Researcher: The target is HspR, a bacterial MerR family transcriptional regulator: MSHPIEYYEPVFTIGTIAKKIGVAVQTIRMYEQEGLIIPYKTETGRRMYSLFDLDRLACIRRMITEEGINIQGIKRIFSFIPCWEFKGGLDNDCLSCPAYYDALGPCWSLRNKGEKCLTEDCRQCEVYRLDFHCNKLKSVIFGHDDKHKEQK

The starting design is a 70-residue minibinder: SIDEFFSFLRLRYWMELFIEKAKKGKYNEKEFEIRVEFFEKQVEKFPDSKEIKELFEEFKERVKEILAAQ

A model of the two together, with the target as the first chain:
């Protein structure tokens, strides 16, 4: 438990979170549809957001506006998360999981995943909740300008 | 290819994380062996990639060093 419970408490409406990020409500809805975020939904179906969601959305916005990475690229980046390091190991179910083979997106957006994860609430999962500090993620994946060695 | 490039970056990150955690004693013997086997199988998917082969050779040397230190 790397953050206090209040960090994950869903306290912002979609309008409030959109204002804090500086985007239209429709943009937040599109991010949900693309699988970039999983909002908490109340019993009446209203979307609510936490400080964690704010930090996650800020990271997504930075990738788009400052790094020039489109939505599909962000989904690829999220697929780099090594879920087995957080969920207790590699087994035969993980070896056949599309999150490793040819996934074009993160495991929480896949319907075709290992049986271990099919029934899990992905919003609560350590893989989804991984700290998305953009500088740390960028540093780990891209490091020096390794991407320019594969220019096409 | 694009897929080979992303696979190289992903494998490099995963191997580095594994080595770091293994040096800290975070894995029991079974967890360690399964992960080494996993990486071997992933590398086998790219038999013509010199970059991925070199990555795996470096990885194997680091694994030997860890085992020798036990």
């Amino acid at each position: 438990m790397s953050h206090p419970i209040e960090y994950y408490e869903p306290v912002f409406t979609i309008g409030t979170i959109a204002k804090k990020i500086g985007v239209a409500v429709q943009t937040i809805r599109m991010y949900e549809q693309e699988g970039l975020i999983i909002p908490y939904k109340t019993e009446t179906g209203r979307r609510m957001y936490s400080l964690f969601d704010l930090d996650r959305l800020a990271c997504i916005r930075r990738m788009i506006t400052e790094e020039g990475i489109n939505i599909q690229g962000i989904k690829r980046i999220f697929s780099f998360i090594p879920c087995w390091e957080f969920k207790g190991g590699l087994d035969n179910d993980c070896l056949s999981c599309p999150a490793y083979y040819d996934a074009l997106g993160p495991c929480w957006s896949l319907r075709n995943k290992g049986e271990k994860c099919l029934t899990e609430d992905c919003r609560q999962c350590e893989v989804y909740r991984l700290d998305f500090h953009c500088n740390k993620l960028k540093s780990v994946i891209f490091g020096h300008d390794d991407k320019h060695k594969e220019q096409k | 290819s694009i897929d080979e490039f992303f696979s190289f970056l992903r494998l490099r990150y995963w191997m580095e994380l594994f080595i770091e955690k293994a040096k800290k004693g975070k894995y029991n013997e079974k967890e360690f062996e399964i992960r080494v086997e996993f990486f071997e199988k992933q590398v086998e998917k790219f038999p013509d990639s010199k970059e991925i082969k070199e990555l795996f050779e470096e990885f194997k040397e680091r694994v030997k060093e860890i085992l020798a230190a036990q």

How does it sit?

Modeller: All structures and binding effects here are computed, and none is measured. Binder helix 1 lies across target Arg76, Phe80, Pro82 and Trp84, while helix 2 meets target Leu90, Tyr100 and Tyr101. Both reach target Glu85. Every residue we name above 70 is the target's, and the rest are the binder's. Each round is compared with the parent sequence, the best design so far.

Researcher: Trp14 hydrogen-bonds to target Phe80's backbone and touches Pro82 and Trp84, while Arg35 forms a salt bridge with Glu85. What do W14V and R35P do together?

Modeller: Predicted binding is weaker, with no reliable placement of the binder. Losing the large ring could hurt, as could proline within a helix, but this round cannot separate them.

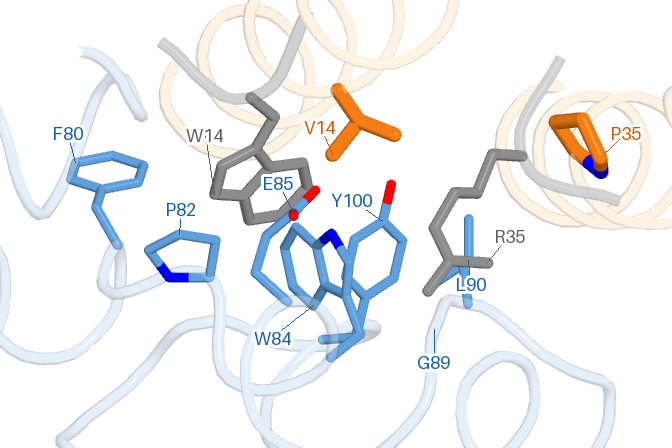
W14V and R35P near target Phe80, Trp84 and Glu85, with old side chains gray, new ones orange and target residues blue. In every panel, a dashed line is a polar contact in that particular model; a bond that most other predictions lack is treated as absent in the text.

Researcher: And R35Q alone, replacing that partner of Glu85?

Modeller: Predicted binding is about the same, so Arg35 stays. In a shifted pose, glutamine touches target Leu90 and hydrogen-bonds to Tyr100, perhaps offsetting the lost salt bridge.

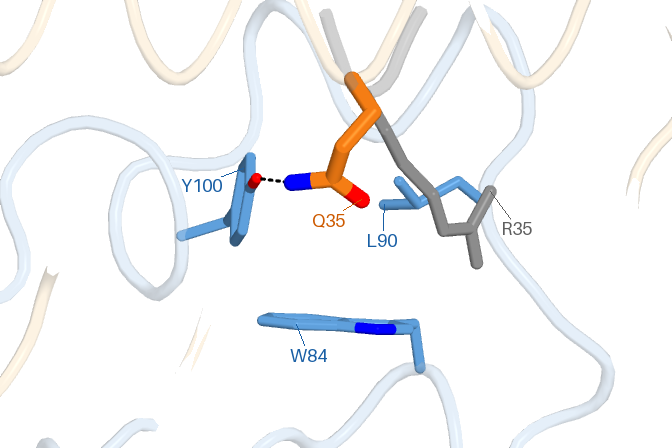
R35Q near target Leu90 and Tyr100, with the old binder overlaid on the new pose.

Researcher: Lys45 rests against target Tyr101. What about K45L?

Modeller: It is predicted to improve binding and joins the parent sequence. Leucine meets the same tyrosine, and a nonpolar side chain probably suits that ring better than a charged one.

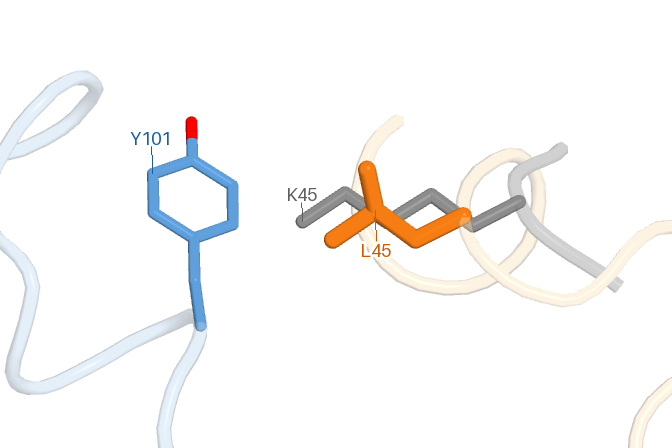
K45L beside target Tyr101.

Researcher: Phe6 now touches target Arg76. How does F6W fare?

Modeller: The calculation favors it, and it is kept. The pose shifts, and tryptophan spans target Gly73, Arg76, Ile77 and Phe80. Its larger ring likely covers more of that helix.

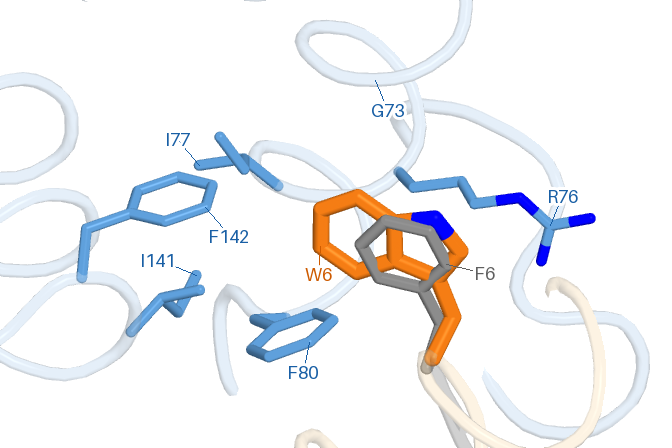
F6W with target Gly73, Arg76, Ile77 and Phe80.

Researcher: Trp14 keeps its backbone hydrogen bond and now lies against target Phe80, Trp84 and Tyr100. What follows from W14E?

Modeller: The design is far less likely to bind, by the model, and no dependable pose emerges. A carboxylate is presumably a poor match for these aromatic surroundings.

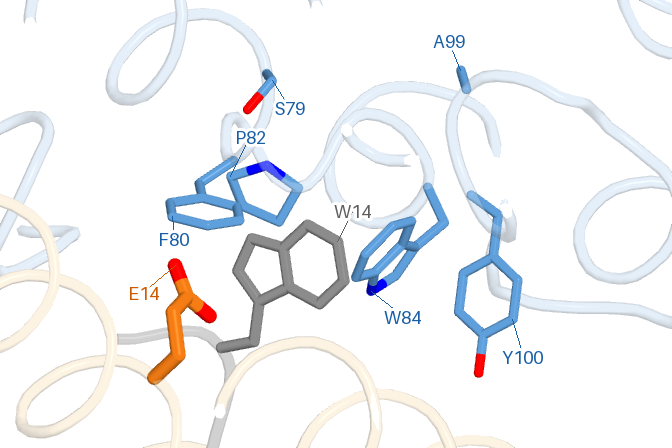
W14E among target Phe80, Trp84 and Tyr100.

Researcher: And W14F, among those same neighbors?

Modeller: Predicted binding is far weaker. Phenylalanine touches target Phe80, Pro82 and Trp84 in a shifted pose, without the hydrogen bond or the Tyr100 contact. Aromatic character alone seems insufficient.

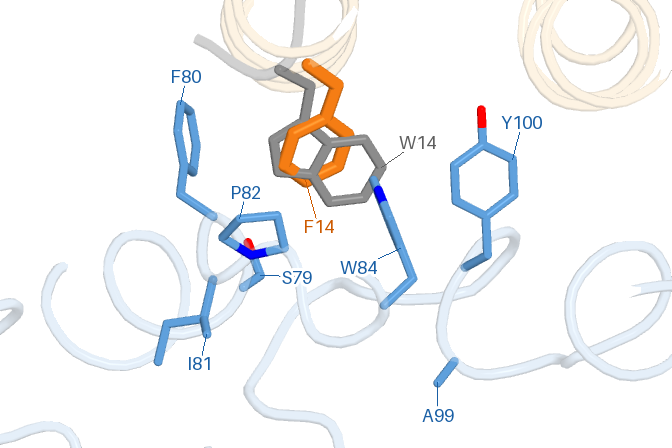
W14F near target Phe80, Pro82 and Trp84.

Researcher: Tyr13 contacts target Phe80, Leu137 and Val140. What does Y13V do?

Modeller: It is predicted to impair binding. Valine retains only Phe80, probably being too short to reach across this hydrophobic patch.

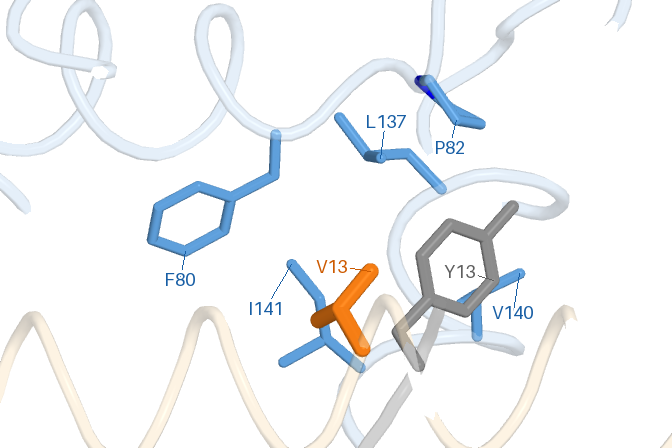
Y13V with target Phe80, Leu137 and Val140.

Researcher: Arg10 hydrogen-bonds to the target backbone at Ser79, Ala99 and Tyr100, and leans on Phe80 and Ala103. What about R10K?

Modeller: The calculation strongly disfavors it. Lysine keeps the charge and the Phe80 contact but none of those bonds. Arginine's broad guanidinium group can engage several carbonyls at once, which is likely what this site needs.

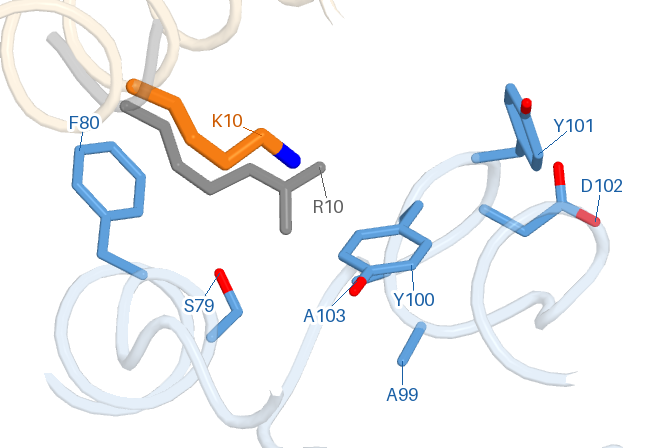
R10K near target Ser79, Phe80, Ala99 and Tyr100.

Researcher: Leu9 sits against target Phe80. How does L9Q compare?

Modeller: Predicted binding is weaker. Glutamine still touches Phe80, but the binder shifts, separating its Asp3 from target Arg76 and its Trp6 from Gly73 and Ile77. A nonpolar side chain may seat this end of the helix better.

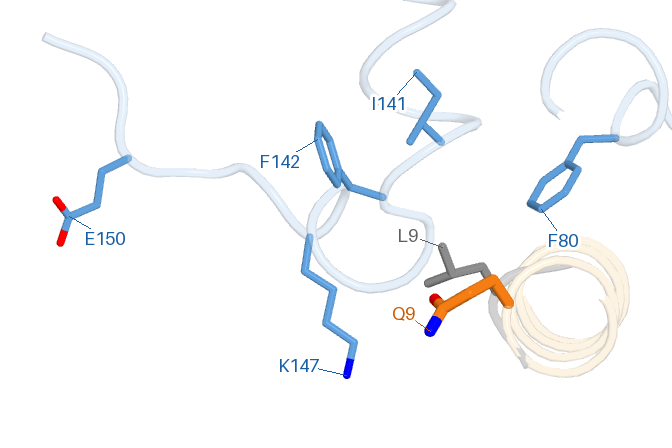
L9Q beside target Phe80 and Ile141.

Researcher: Back at Arg10, with its bonds to the target backbone, what does R10W give?

Modeller: A design far less likely to bind, by the model, with no convincing pose. Tryptophan's rigid bulk probably cannot reproduce arginine's hydrogen bonds.

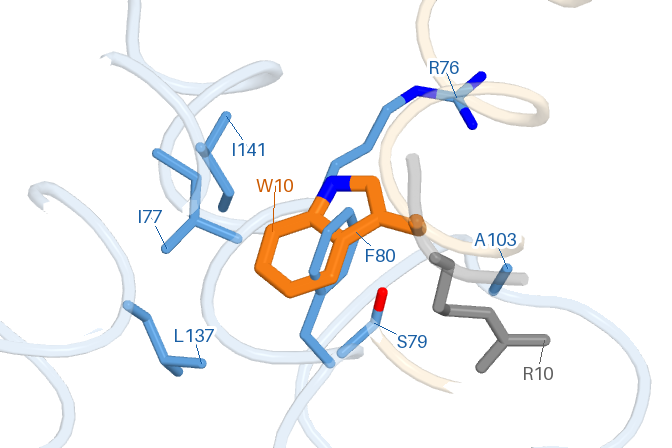
R10W overlaid on the earlier pose, near target Ser79, Phe80 and Ala103.

Researcher: Glu31 touches target Leu90 and lies near Glu85, another negative charge. What happens with E31R?

Modeller: It is predicted to impair binding greatly. Arginine finds no lasting partner, and binder Ile34 loses target Leu90 and Asp91. The lost packing may outweigh any relief from charge repulsion.

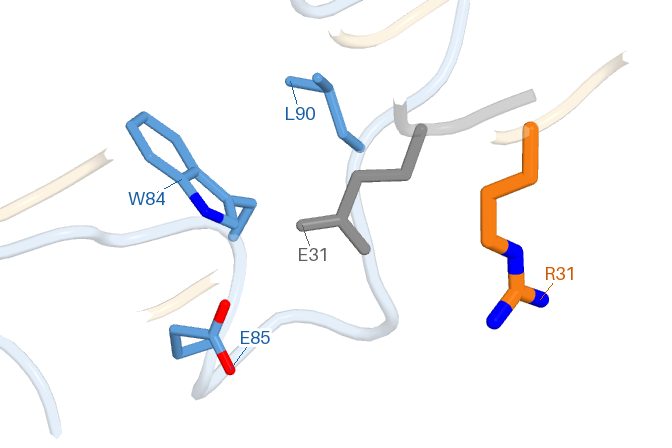
E31R near target Glu85 and Leu90.

Researcher: Lys21 forms a salt bridge with target Glu85. And K21M?

Modeller: The calculation disfavors it. Methionine makes no stable target contact. Binder Tyr27 and Arg35 engage Glu85 instead, but apparently do not make up for the lysine.

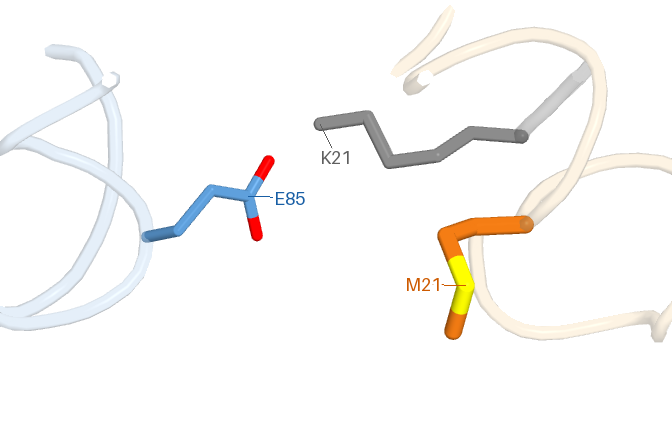
K21M beside target Glu85.

Researcher: Tyr13 and Trp14 both touch target Phe80, reaching also to Val140 and Trp84 respectively. What about Y13E with W14F?

Modeller: Predicted binding is far weaker, and the binder's placement is uncertain. W14F alone already carries a large penalty, so the share due to Y13E is unclear.

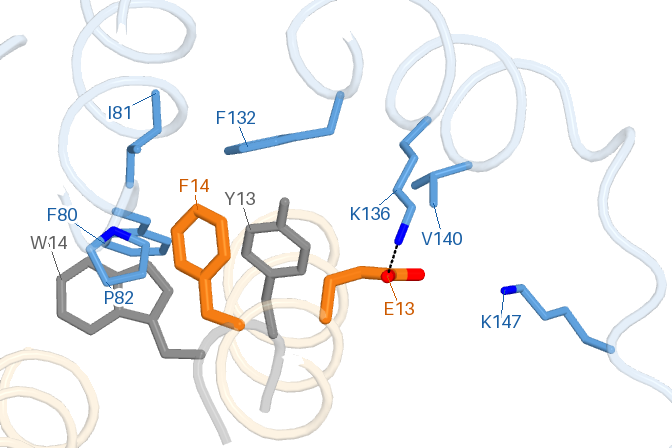
Y13E and W14F near target Phe80, Pro82 and Val140.

Researcher: Glu37 only grazes target Leu95, and Lys41 rests on Tyr101. How do E37K and K41M fare together?

Modeller: Predicted binding is stronger, and both enter the parent sequence. Lys37 settles against Leu95, Met41 lies on Tyr101, and binder Arg10 gains a hydrogen bond to target Asp102's backbone. Better nonpolar packing is plausible, though neither replacement can be credited alone.

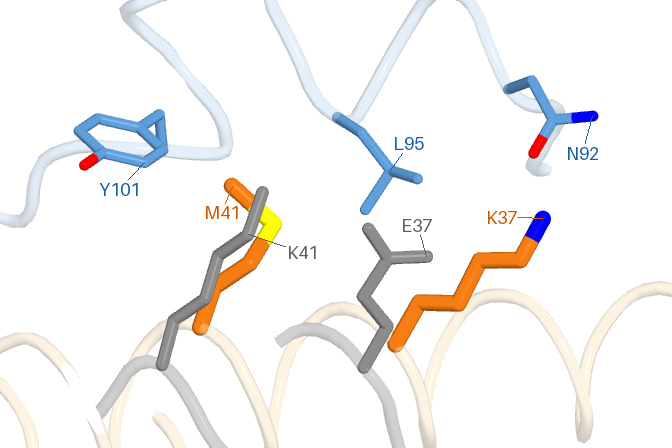
E37K and K41M with target Leu95 and Tyr101.

Researcher: Phe38 now contacts target Leu95, Tyr100 and Tyr101. What does F38L do?

Modeller: The design is more likely to bind, by the model, so leucine is carried forward. It keeps both tyrosine contacts, while binder Ile34 reaches Tyr100 and Gln42 hydrogen-bonds to Tyr101's backbone. A moderately smaller side chain may let its neighbors approach while still filling the space.

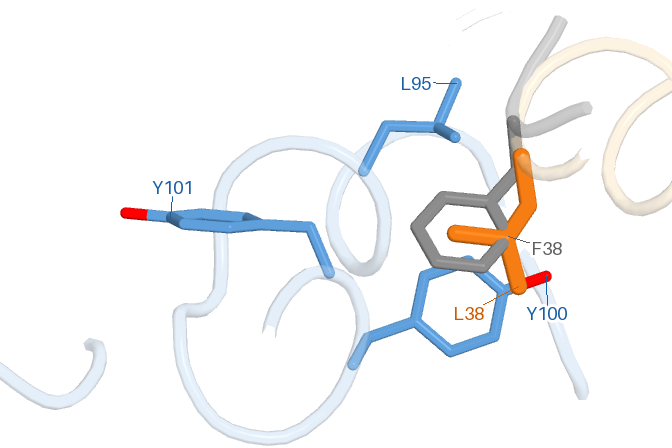
F38L near target Leu95, Tyr100 and Tyr101.

Researcher: Trp14 still bonds to target Phe80's backbone and touches Phe80, Trp84 and Tyr100. What about W14Y?

Modeller: It is strongly disfavored by the calculation. Tyrosine preserves the hydrogen bond and the Phe80 and Trp84 contacts, but misses Tyr100. This suggests that the size and shape of tryptophan's double ring matter beyond the bond itself.

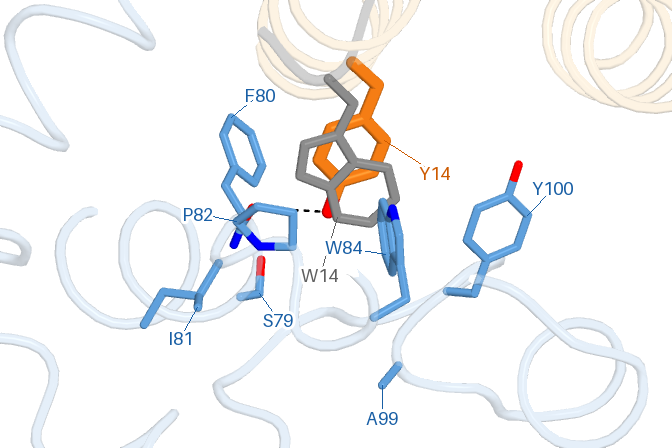
W14Y among target Phe80, Trp84 and Tyr100.

Researcher: Leu38 lies against target Tyr100 and Tyr101. And L38V?

Modeller: Predicted binding is far weaker. Valine merely brushes target Leu95 and Tyr100. It is probably too short for this site, and its branching near the backbone also suits helices less well.

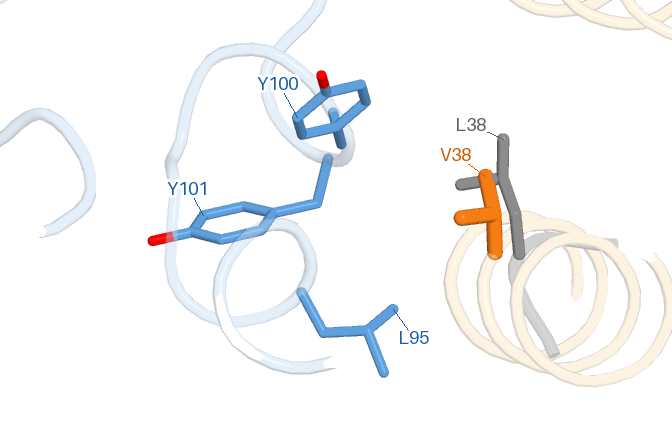
L38V with target Leu95, Tyr100 and Tyr101.

Researcher: Leu17 touches target Pro82. How does L17I compare?

Modeller: Predicted binding is essentially unchanged, so leucine stays. Isoleucine also meets Pro82, suggesting that either shape serves.

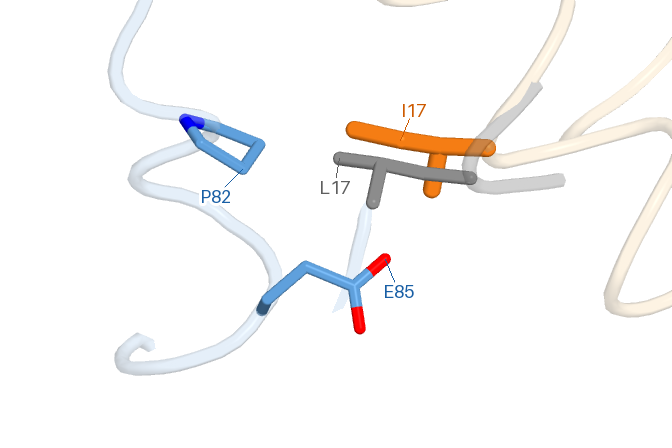
L17I near target Pro82 and Glu85.

Researcher: Which design comes out best overall?

Modeller: The one carrying F6W, E37K, F38L, K41M and K45L: SIDEFWSFLRLRYWMELFIEKAKKGKYNEKEFEIRVKLFEMQVELFPDSKEIKELFEEFKERVKEILAAQ

Its predicted binding is far stronger than the starting design's, and its interface is modelled with confidence.

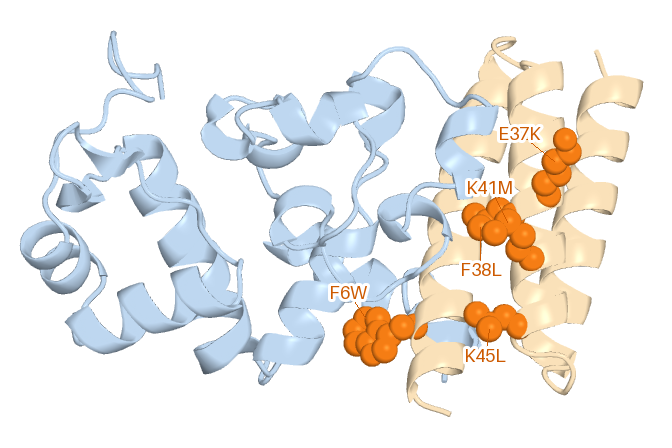
The final complex, with the target pale blue, the binder pale orange and side chains differing from the start as orange spheres.

Researcher: What does this target want from a binder?

Modeller: On binder helix 1, the predictions favor Arg10 for hydrogen bonds to the target backbone and Trp14 against target Phe80, Trp84 and Tyr100. Around them, they prefer a large aromatic at position 6, nonpolar Leu9, the reach of Tyr13, and Lys21 paired with target Glu85. Position 17 accepts leucine or isoleucine.

On helix 2, they favor leucines at 38 and 45 against the target's tyrosines, with Lys37 and Met41 supported as a pair. Position 35 tolerates glutamine in the starting design.

The predictions argue against even conservative replacements at 10 and 14, against short valine at 13 or 38, and against putting arginine at 31 merely because a like charge lies near the glutamate there.